Scientist: The target is nitrogen regulatory protein P-II from Alphaproteobacteria: MTLPGTERTRVEILVDAPLVPQIVTLLGKHAIRGHTVMPTLSGEGEAGTWDDDLITSAQHKVTVLVVAEPGKADAFIEDIRPLLDSYGLIVMLSTINVLRPEKFA

The starting nanobody, numbered sequentially, is: QVQLVESGGGLVQAGGSLRLSCAASGRSFSIISMGWFRQAPGKERDIVAAIDWKNGKAYYADSVKGRFTISRDNAKNTVYLQMNSLKPEDTAVYYCNALFLNLDSGKLELSWGQGTQVTVSS

Co-folded model of the target and the binder:
């Protein structure tokens, strides 16, 4: 059960750290004002493994977390869709309800 | 705050080459990655190339693959962009960026340079 007007799109993007500036630039293009960059400790995918040993070492992959109004999120997703293969992105979408929808207009 | 200073821009004829440099300076930082974006008049700023600081892995926009090479000198905190086989459509302001760890705050931060003009004439 959800309250009207509180539904937002949550986007999680697993991305190589050097490509974060392009992700941030595309978010700004769609007036999505907030994001969080989260480090990863280690992982494995089809292209092999990656590792990070805390904040001070080079991070191979990070997660960019975004919560946005569904229309803005949809437009942003269309801009990153062509980059999925070339950047090796993993993009996860979910529908969520936020307690302060005005912060994510 | 990390300061980024670009150099090496200029006017060059089509088919020519330029090498851009960008040096990072400041207090208490560790570079995670550096890269180059460009913006032509009336167009949006877009990625050109990026490099992972520790492992050296490079990423390129399709439009520059095979013509441009990004590299870094870890000791000088400097990233380079070797631009070969330049075309008039490469004309733009080129901006350096860095993703870095601020060692005082523990935060990942993104910084941009002021830009350097590259003009490719036919």
């Amino acid at each position: 059960m959800t309250l009207p007007g509180t539904e937002r799109t949550r986007v999680e993007i697993l991305v190589d750290a050097p490509l974060v500036p392009q992700i941030v630039t595309l978010l700004g293009k769609h007036a999505i004002r907030g994001h969080t960059v989260m480090p990863t400790l280690s992982g494995e995918g089809e292209a092999g493994t990656w590792d990070d040993d805390l904040i001070t070492s080079a991070q191979h992959k990070v997660t960019v977390l975004v919560v946005a109004e569904p229309g803005k999120a949809d437009a942003f997703i269309e801009d990153i869709r062509p980059l999925l293969d070339s950047y090796g992105l993993i993009v996860m979408l979910s529908t969520i309800n936020v307690l302060r929808p005005e912060k994510f207009a | 705050q990390v300061q980024l200073v670009e150099s090496g821009g200029g006017l060059v004829q089509a088919g020519g080459s330029l090498r851009l440099s960008c040096a990072a300076s400041g207090r208490s930082f560790s570079i995670i990655s550096m890269g180059w974006f460009r913006q032509a008049p009336g167009k949006e700023r877009d990625i050109v190339a990026a490099i992972d600081w520790k492992n050296g892995k490079a990423y390129y926009a399709d439009s520059v693959k095979g013509r441009f090479t990004i590299s870094r000198d870890n000791a000088k905190n400097t990233v380079y962009l070797q631009m070969n086989s330049l075309k008039p459509e490469d004309t733009a302001v080129y901006y350096c960026n860095a993703l870095f760890l601020n060692l005082d705050s523990g935060k990942l931060e993104l910084s941009w340079g002021q830009g350097t003009q590259v003009t490719v004439s036919s």

Colleague: Every structure and binding outcome here is computed from a modelled interface, not measured.

Scientist: Binder Y59 hydrogen-bonds to target D16 and rests against P18 and L19; binder G106 has no lasting contact. Would a Y59R, G106I candidate bind less well than the start?

Colleague: Yes, it is predicted to. R59 forms a salt bridge with target D16 but loses the packing, and I106 finds no steady partner. Charge seems a poor trade for the ring.

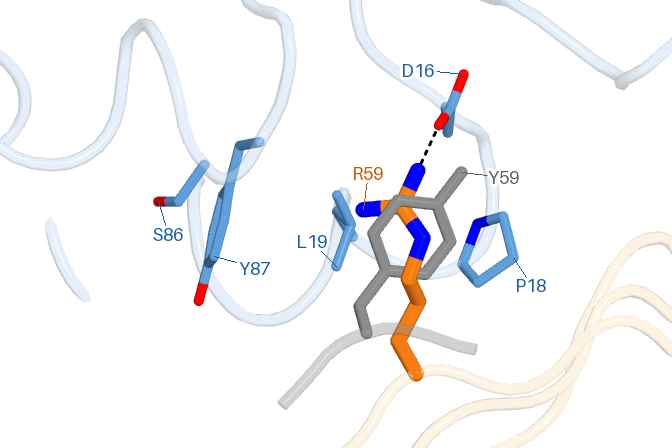
Y59R near target D16, P18 and L19, with the old side chain gray, the new orange and the target blue. Each close-up shows one of several predicted models, with close polar atoms joined by dashes; a bond that most other predictions lack is treated as absent in the text.

Scientist: In CDR1, S30 grazes target T56, and I32 grazes target A17, S57 and Q59. Do S30R and I32Y make the binder stickier?

Colleague: Yes, stickier by prediction, so this becomes the parent sequence. R30 forms a salt bridge with target D52 and leans on L54. Y32 nestles against target A17, H60 and V62, hydrogen-bonding to target D52 and, through its backbone, H60. Both substitutions plausibly help.

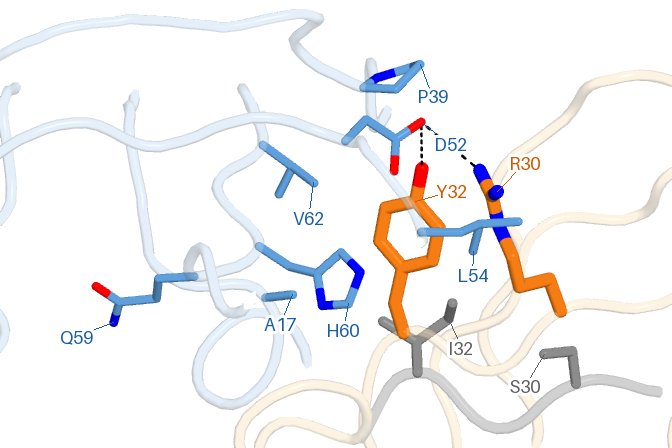
I32Y and S30R near target A17, D52, L54, H60 and V62.

Scientist: Y32P replaces that tyrosine, and L99F replaces a CDR3 leucine touching target A17 and V20. Keep, cut, or indifferent?

Colleague: Cut; predicted binding worsens. The binder docks differently, with P32 on target P21 and T25, and F99 on target L19, Q22 and Y87. Losing the tyrosine may unseat it.

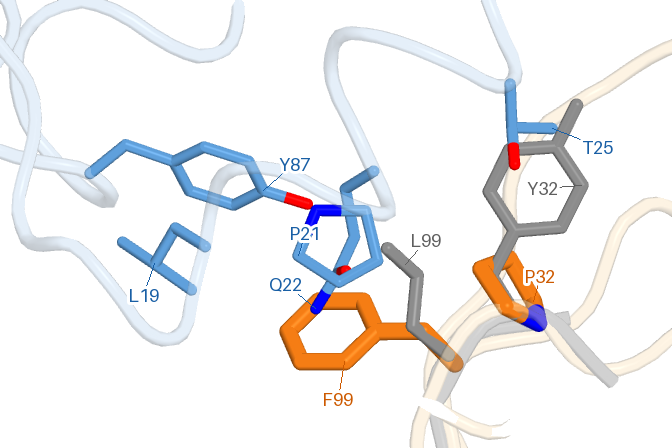
Y32P and L99F near target L19, P21, Q22, T25 and Y87, with the old binder overlaid on the new pose.

Scientist: Binder K54 bonds to the target's D53 backbone and touches L54 and H60. What would you anticipate from K54R, with L99Y at that same CDR3 leucine?

Colleague: A predicted decline. R54 adds a hydrogen bond to target H60, but binder Y99, Y32 and S33 each lose an interaction with target A17. The larger ring may crowd that patch.

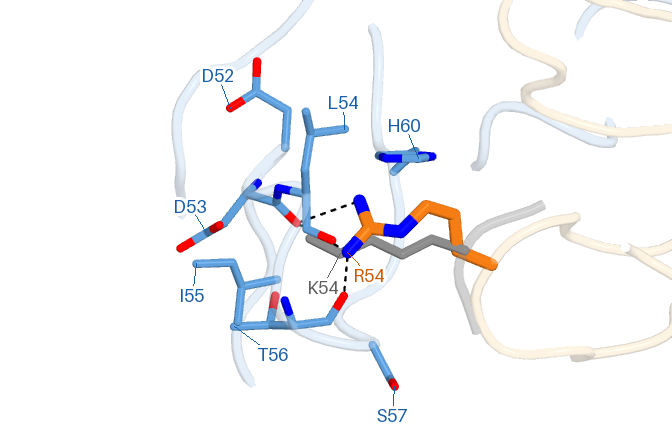
K54R near target D53, L54 and H60.

Scientist: Binder D52 hydrogen-bonds to target H60's backbone and side chain; binder L110 covers target P21 and V24. Do D52V and L110E improve, impair or maintain binding?

Colleague: They likely impair it greatly, and no reliable pose emerges. Valine's side chain cannot make those bonds, and glutamate probably suits the nonpolar patch poorly.

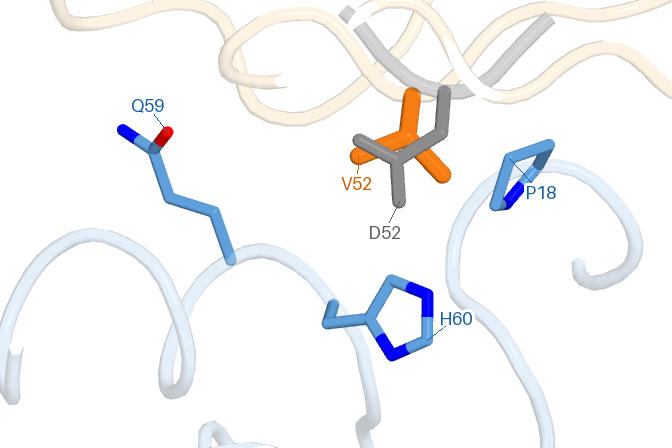
D52V near target P18, Q59 and H60.

Scientist: Binder S33 sits against target A17 and P18, bonding to A17's backbone. S33Y, with D52I replacing target H60's partner: keep or toss?

Colleague: Toss; predicted binding is far worse, with no convincing placement. Crowding at 33 or lost hydrogen bonds at 52 could be responsible.

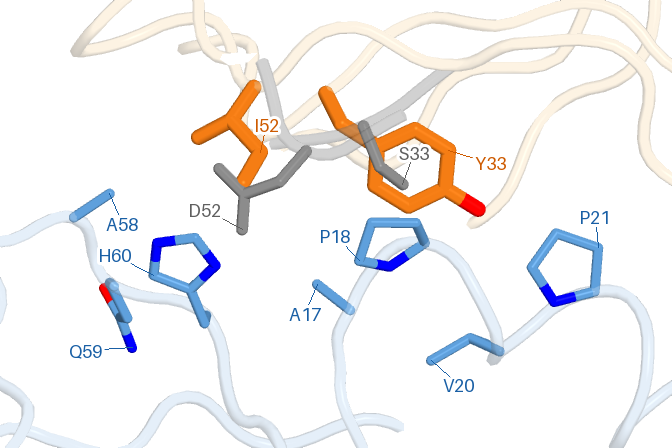
S33Y and D52I near target A17, P18 and H60.

Scientist: Binder N97, like L110, touches target P21. Would N97Y and L110Y, with D52N opposite target H60, bind less well?

Colleague: Yes, far less well in the prediction, and the pose is uncertain. The rings may compete for room, while asparagine removes a potentially useful charge.

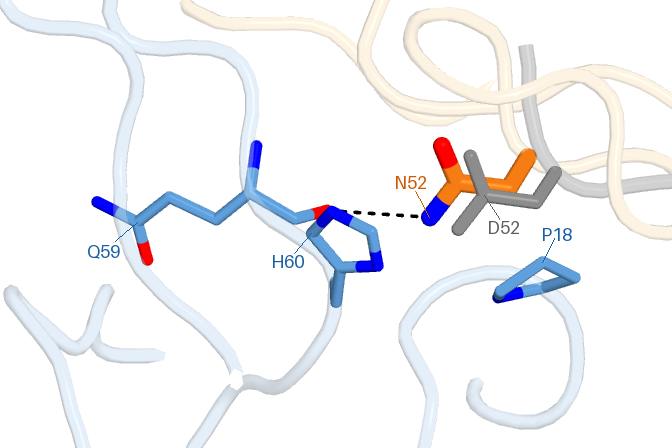
D52N near target P18, Q59 and H60.

Scientist: Do S33T, beside target A17 and P18, and N97W, beside target P21, make it stickier?

Colleague: No, it is predicted to be much less sticky, without a dependable pose. Both add bulk where the target helix probably leaves little space.

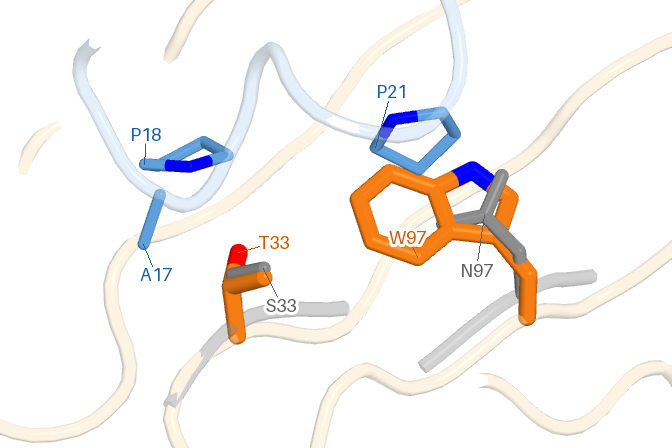
S33T and N97W near target A17, P18 and P21.

Scientist: Binder N55 only brushes target S57, A58 and Q59; binder L103 has no steady partner. Your call on N55S with L103Y?

Colleague: Keep; computed binding improves, giving a new parent sequence. S55 settles against target Q59, while Y103 makes no lasting contact. Serine may fit the loop better, though its effect isn't isolated.

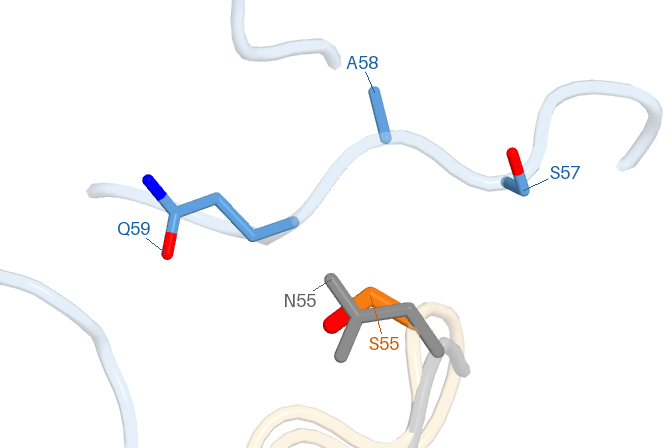
N55S near target S57, A58 and Q59.

Scientist: Binder S33 still bonds to target A17, and binder I51 skims target P18. What would you expect from S33R with I51V?

Colleague: A steep predicted decline, with no trustworthy pose. Arginine is probably too large for serine's place.

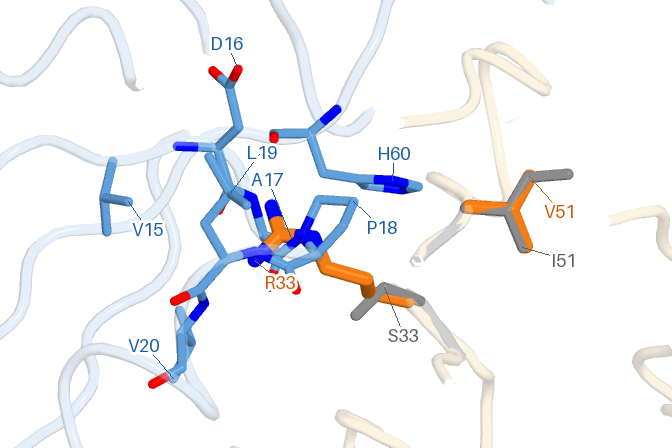
S33R and I51V, overlaid on the earlier pose, near target A17 and P18.

Scientist: S33P changes that serine too, and Y59I removes the ring on target D16, P18 and L19. What's your estimate?

Colleague: They likely impair binding severely, leaving the placement unresolved. Both remove hydrogen-bonding hydroxyls, and proline may also distort the backbone.

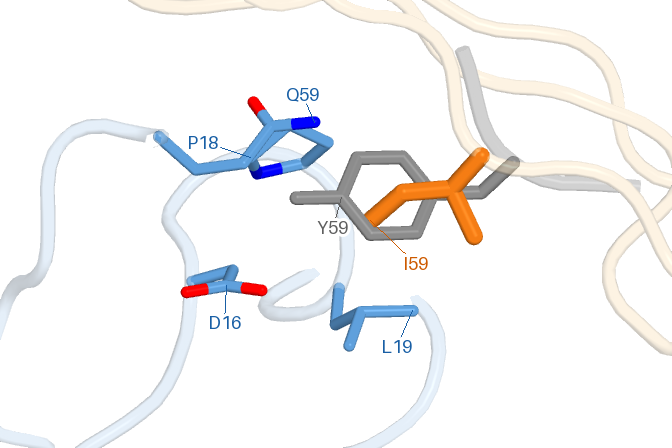
Y59I near target D16, P18 and L19.

Scientist: Binder A50 touches target P18. Binder K54 now forms a salt bridge with target D51 and bonds to T56 and the backbones of D51, D53 and A58. A50I with K54R: keep or toss?

Colleague: Toss; modelled binding falls sharply, with no credible pose. Isoleucine may crowd target P18, and arginine may not fit lysine's network.

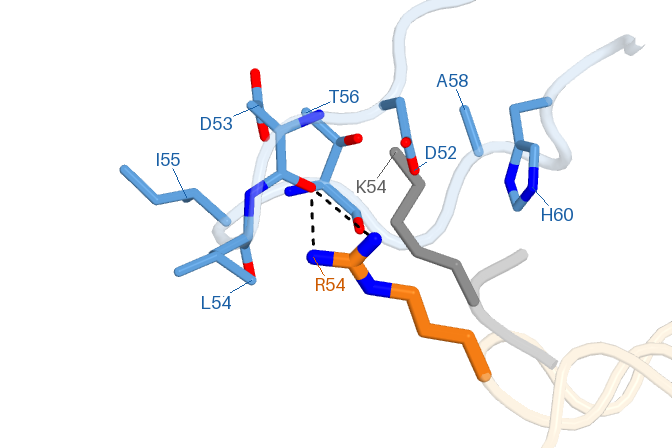
K54R near target D53, T56, A58 and H60.

Scientist: Binder L108 lies on target V37, P39 and V62. Would L108Y bind less well, combined with Y59M by target D16 and L110E by target P21 and V24?

Colleague: Yes, far less well by prediction, and no clear pose forms. Losing Y59's hydrogen bond or making those leucine positions more polar could explain it.

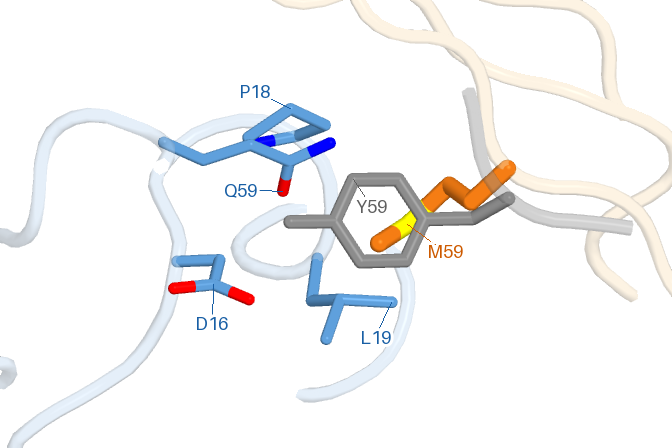
Y59M near target D16, P18 and L19.

Scientist: Binder F100 and K107 lack steady contacts, while S33 has its bond to target A17. Do S33A, F100Y and K107Q make it stickier?

Colleague: Yes, it is predicted to be stickier and becomes the parent sequence. A33 loses the bond but stays against target A17 and P18, suggesting smallness matters more than the hydroxyl. Y100 and Q107 gain no steady partners, so contacts don't explain the improvement.

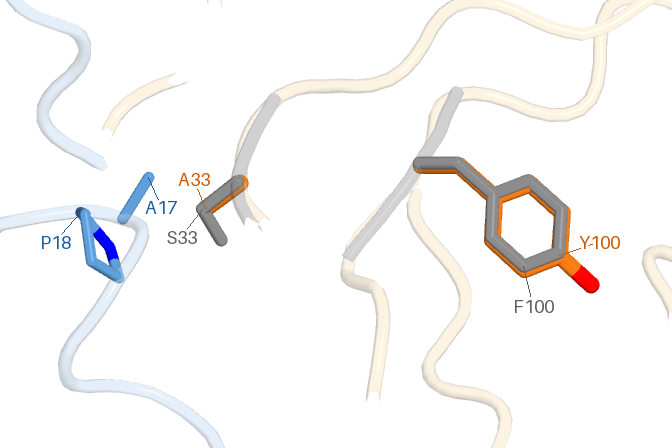
S33A and F100Y, with target A17 and P18.

Scientist: Binder Y32 now reaches target P39 besides A17, D52, H60 and V62; binder S55 touches target Q59. Y32R with S55T: keep, cut, or indifferent?

Colleague: Cut; predicted binding worsens greatly. The pose shifts, R32 only skims the surface, T55 disengages, and binder R30 loses its contacts. The ring probably braces CDR1.

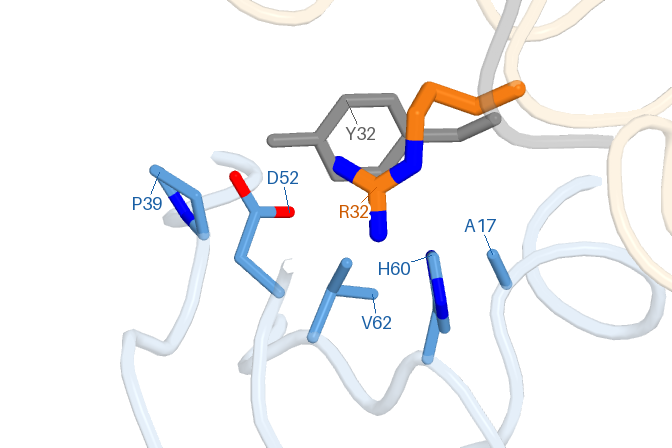
Y32R near target A17, P39, D52, H60 and V62.

Scientist: Binder R30 pairs with target D52, while the binder's own D52 meets target P18, Q59 and H60. What do you anticipate from R30T with D52S?

Colleague: A large predicted decline. T30 loses steady contact, S52 merely grazes target P18, and binder Y32 and K54 lose hydrogen bonds. These polar contacts seem to support one another.

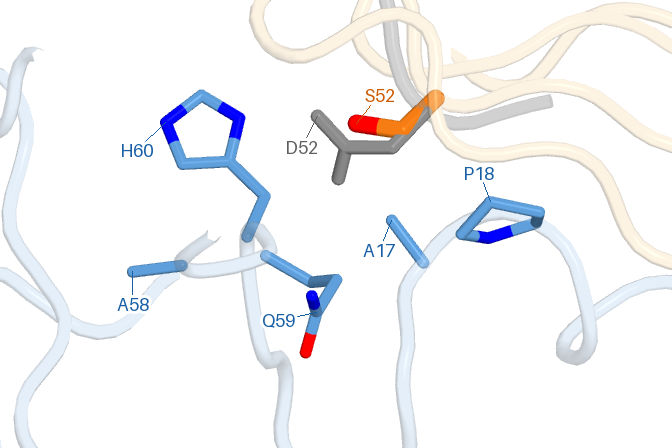
D52S near target P18, Q59 and H60.

Scientist: Binder I51 hardly reaches target P18, and binder L99 rests on target A17 and V20. Do I51V and L99F improve, impair or maintain binding?

Colleague: They likely impair it. V51 still skims target P18. F99 adds target V37 and V62, but binder Y32 and L108 lose that V62 contact, so the ring may be displacing its neighbours.

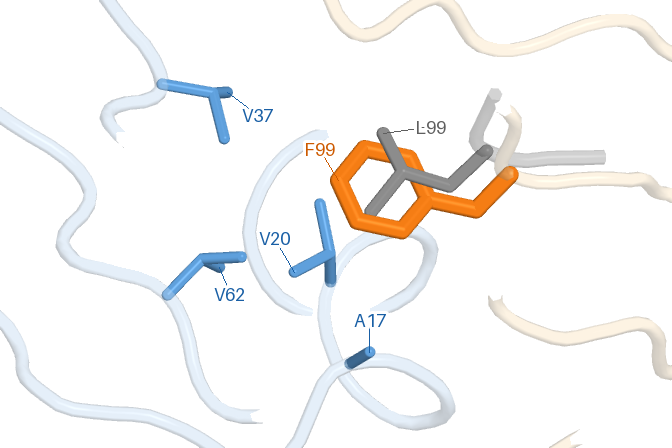
L99F near target A17, V20, V37 and V62.

Scientist: Binder Y32 and K54 grip the target loop around H60, and binder A33 meets target A17 and P18. Y32V, A33S and K54R: keep or toss?

Colleague: Toss; computed binding is far worse. S33 packs as alanine does, but V32 retains only target H60, and R54 only target H60 and a bond to T56's backbone. The thinner network is the likely cause.

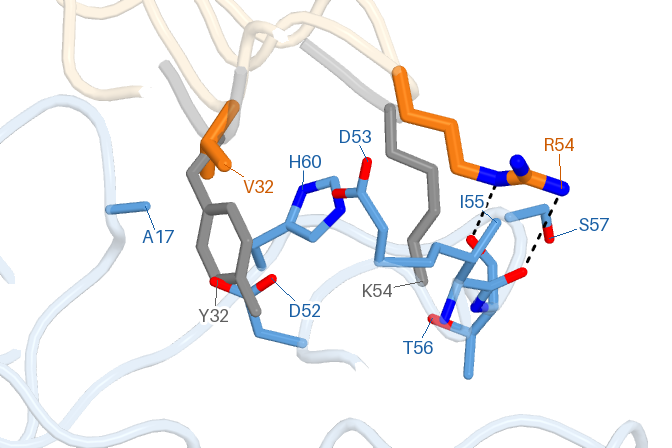
K54R and Y32V near target A17, D52, T56 and H60.

Scientist: Binder A50 and Y59 share target P18, with the tyrosine also bonding to target D16. Would an A50Y, Y59D candidate bind less well?

Colleague: Yes, predicted binding is much weaker, with no reliable placement. Y50 may collide with the helix, and D59 may repel target D16.

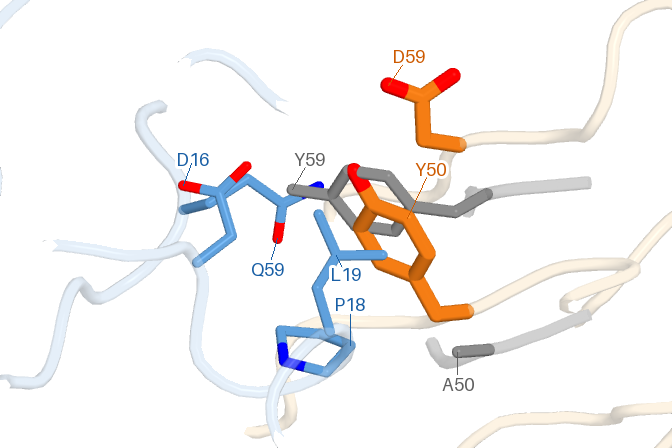
Y59D and A50Y near target D16, P18 and L19.

Scientist: Which candidate is best overall?

Colleague: The one carrying S30R, I32Y, S33A, N55S, F100Y, L103Y and K107Q, predicted to bind far better than the start: QVQLVESGGGLVQAGGSLRLSCAASGRSFRIYAMGWFRQAPGKERDIVAAIDWKSGKAYYADSVKGRFTISRDNAKNTVYLQMNSLKPEDTAVYYCNALYLNYDSGQLELSWGQGTQVTVSS

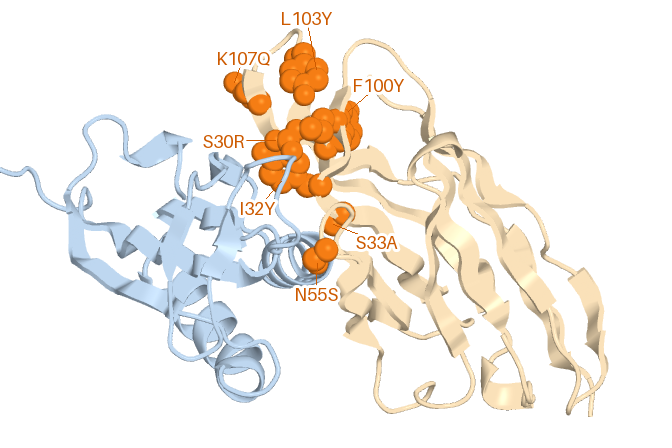
The final complex, target pale blue and binder pale orange, with side chains changed from the start as orange spheres.

Scientist: So what does this target want from a binder?

Colleague: Along the target's D51 to H60 stretch, the predictions favor a polar network: arginine at binder position 30, tyrosine at 32, aspartate at 52, lysine at 54 and perhaps serine at 55. Against the target helix, they favor small residues at binder 33 and 50, with Y59 reaching target D16 and framework F37 and W112 covering target P21. Binder leucines 99, 108 and 110 suit the adjoining nonpolar surface.

They disfavor extra bulk at binder 33, 50, 97 and 99, arginine at 54, negative charge at 110, and replacing binder Y32, D52 or Y59. Every candidate combines substitutions, so each single-position preference remains an inference.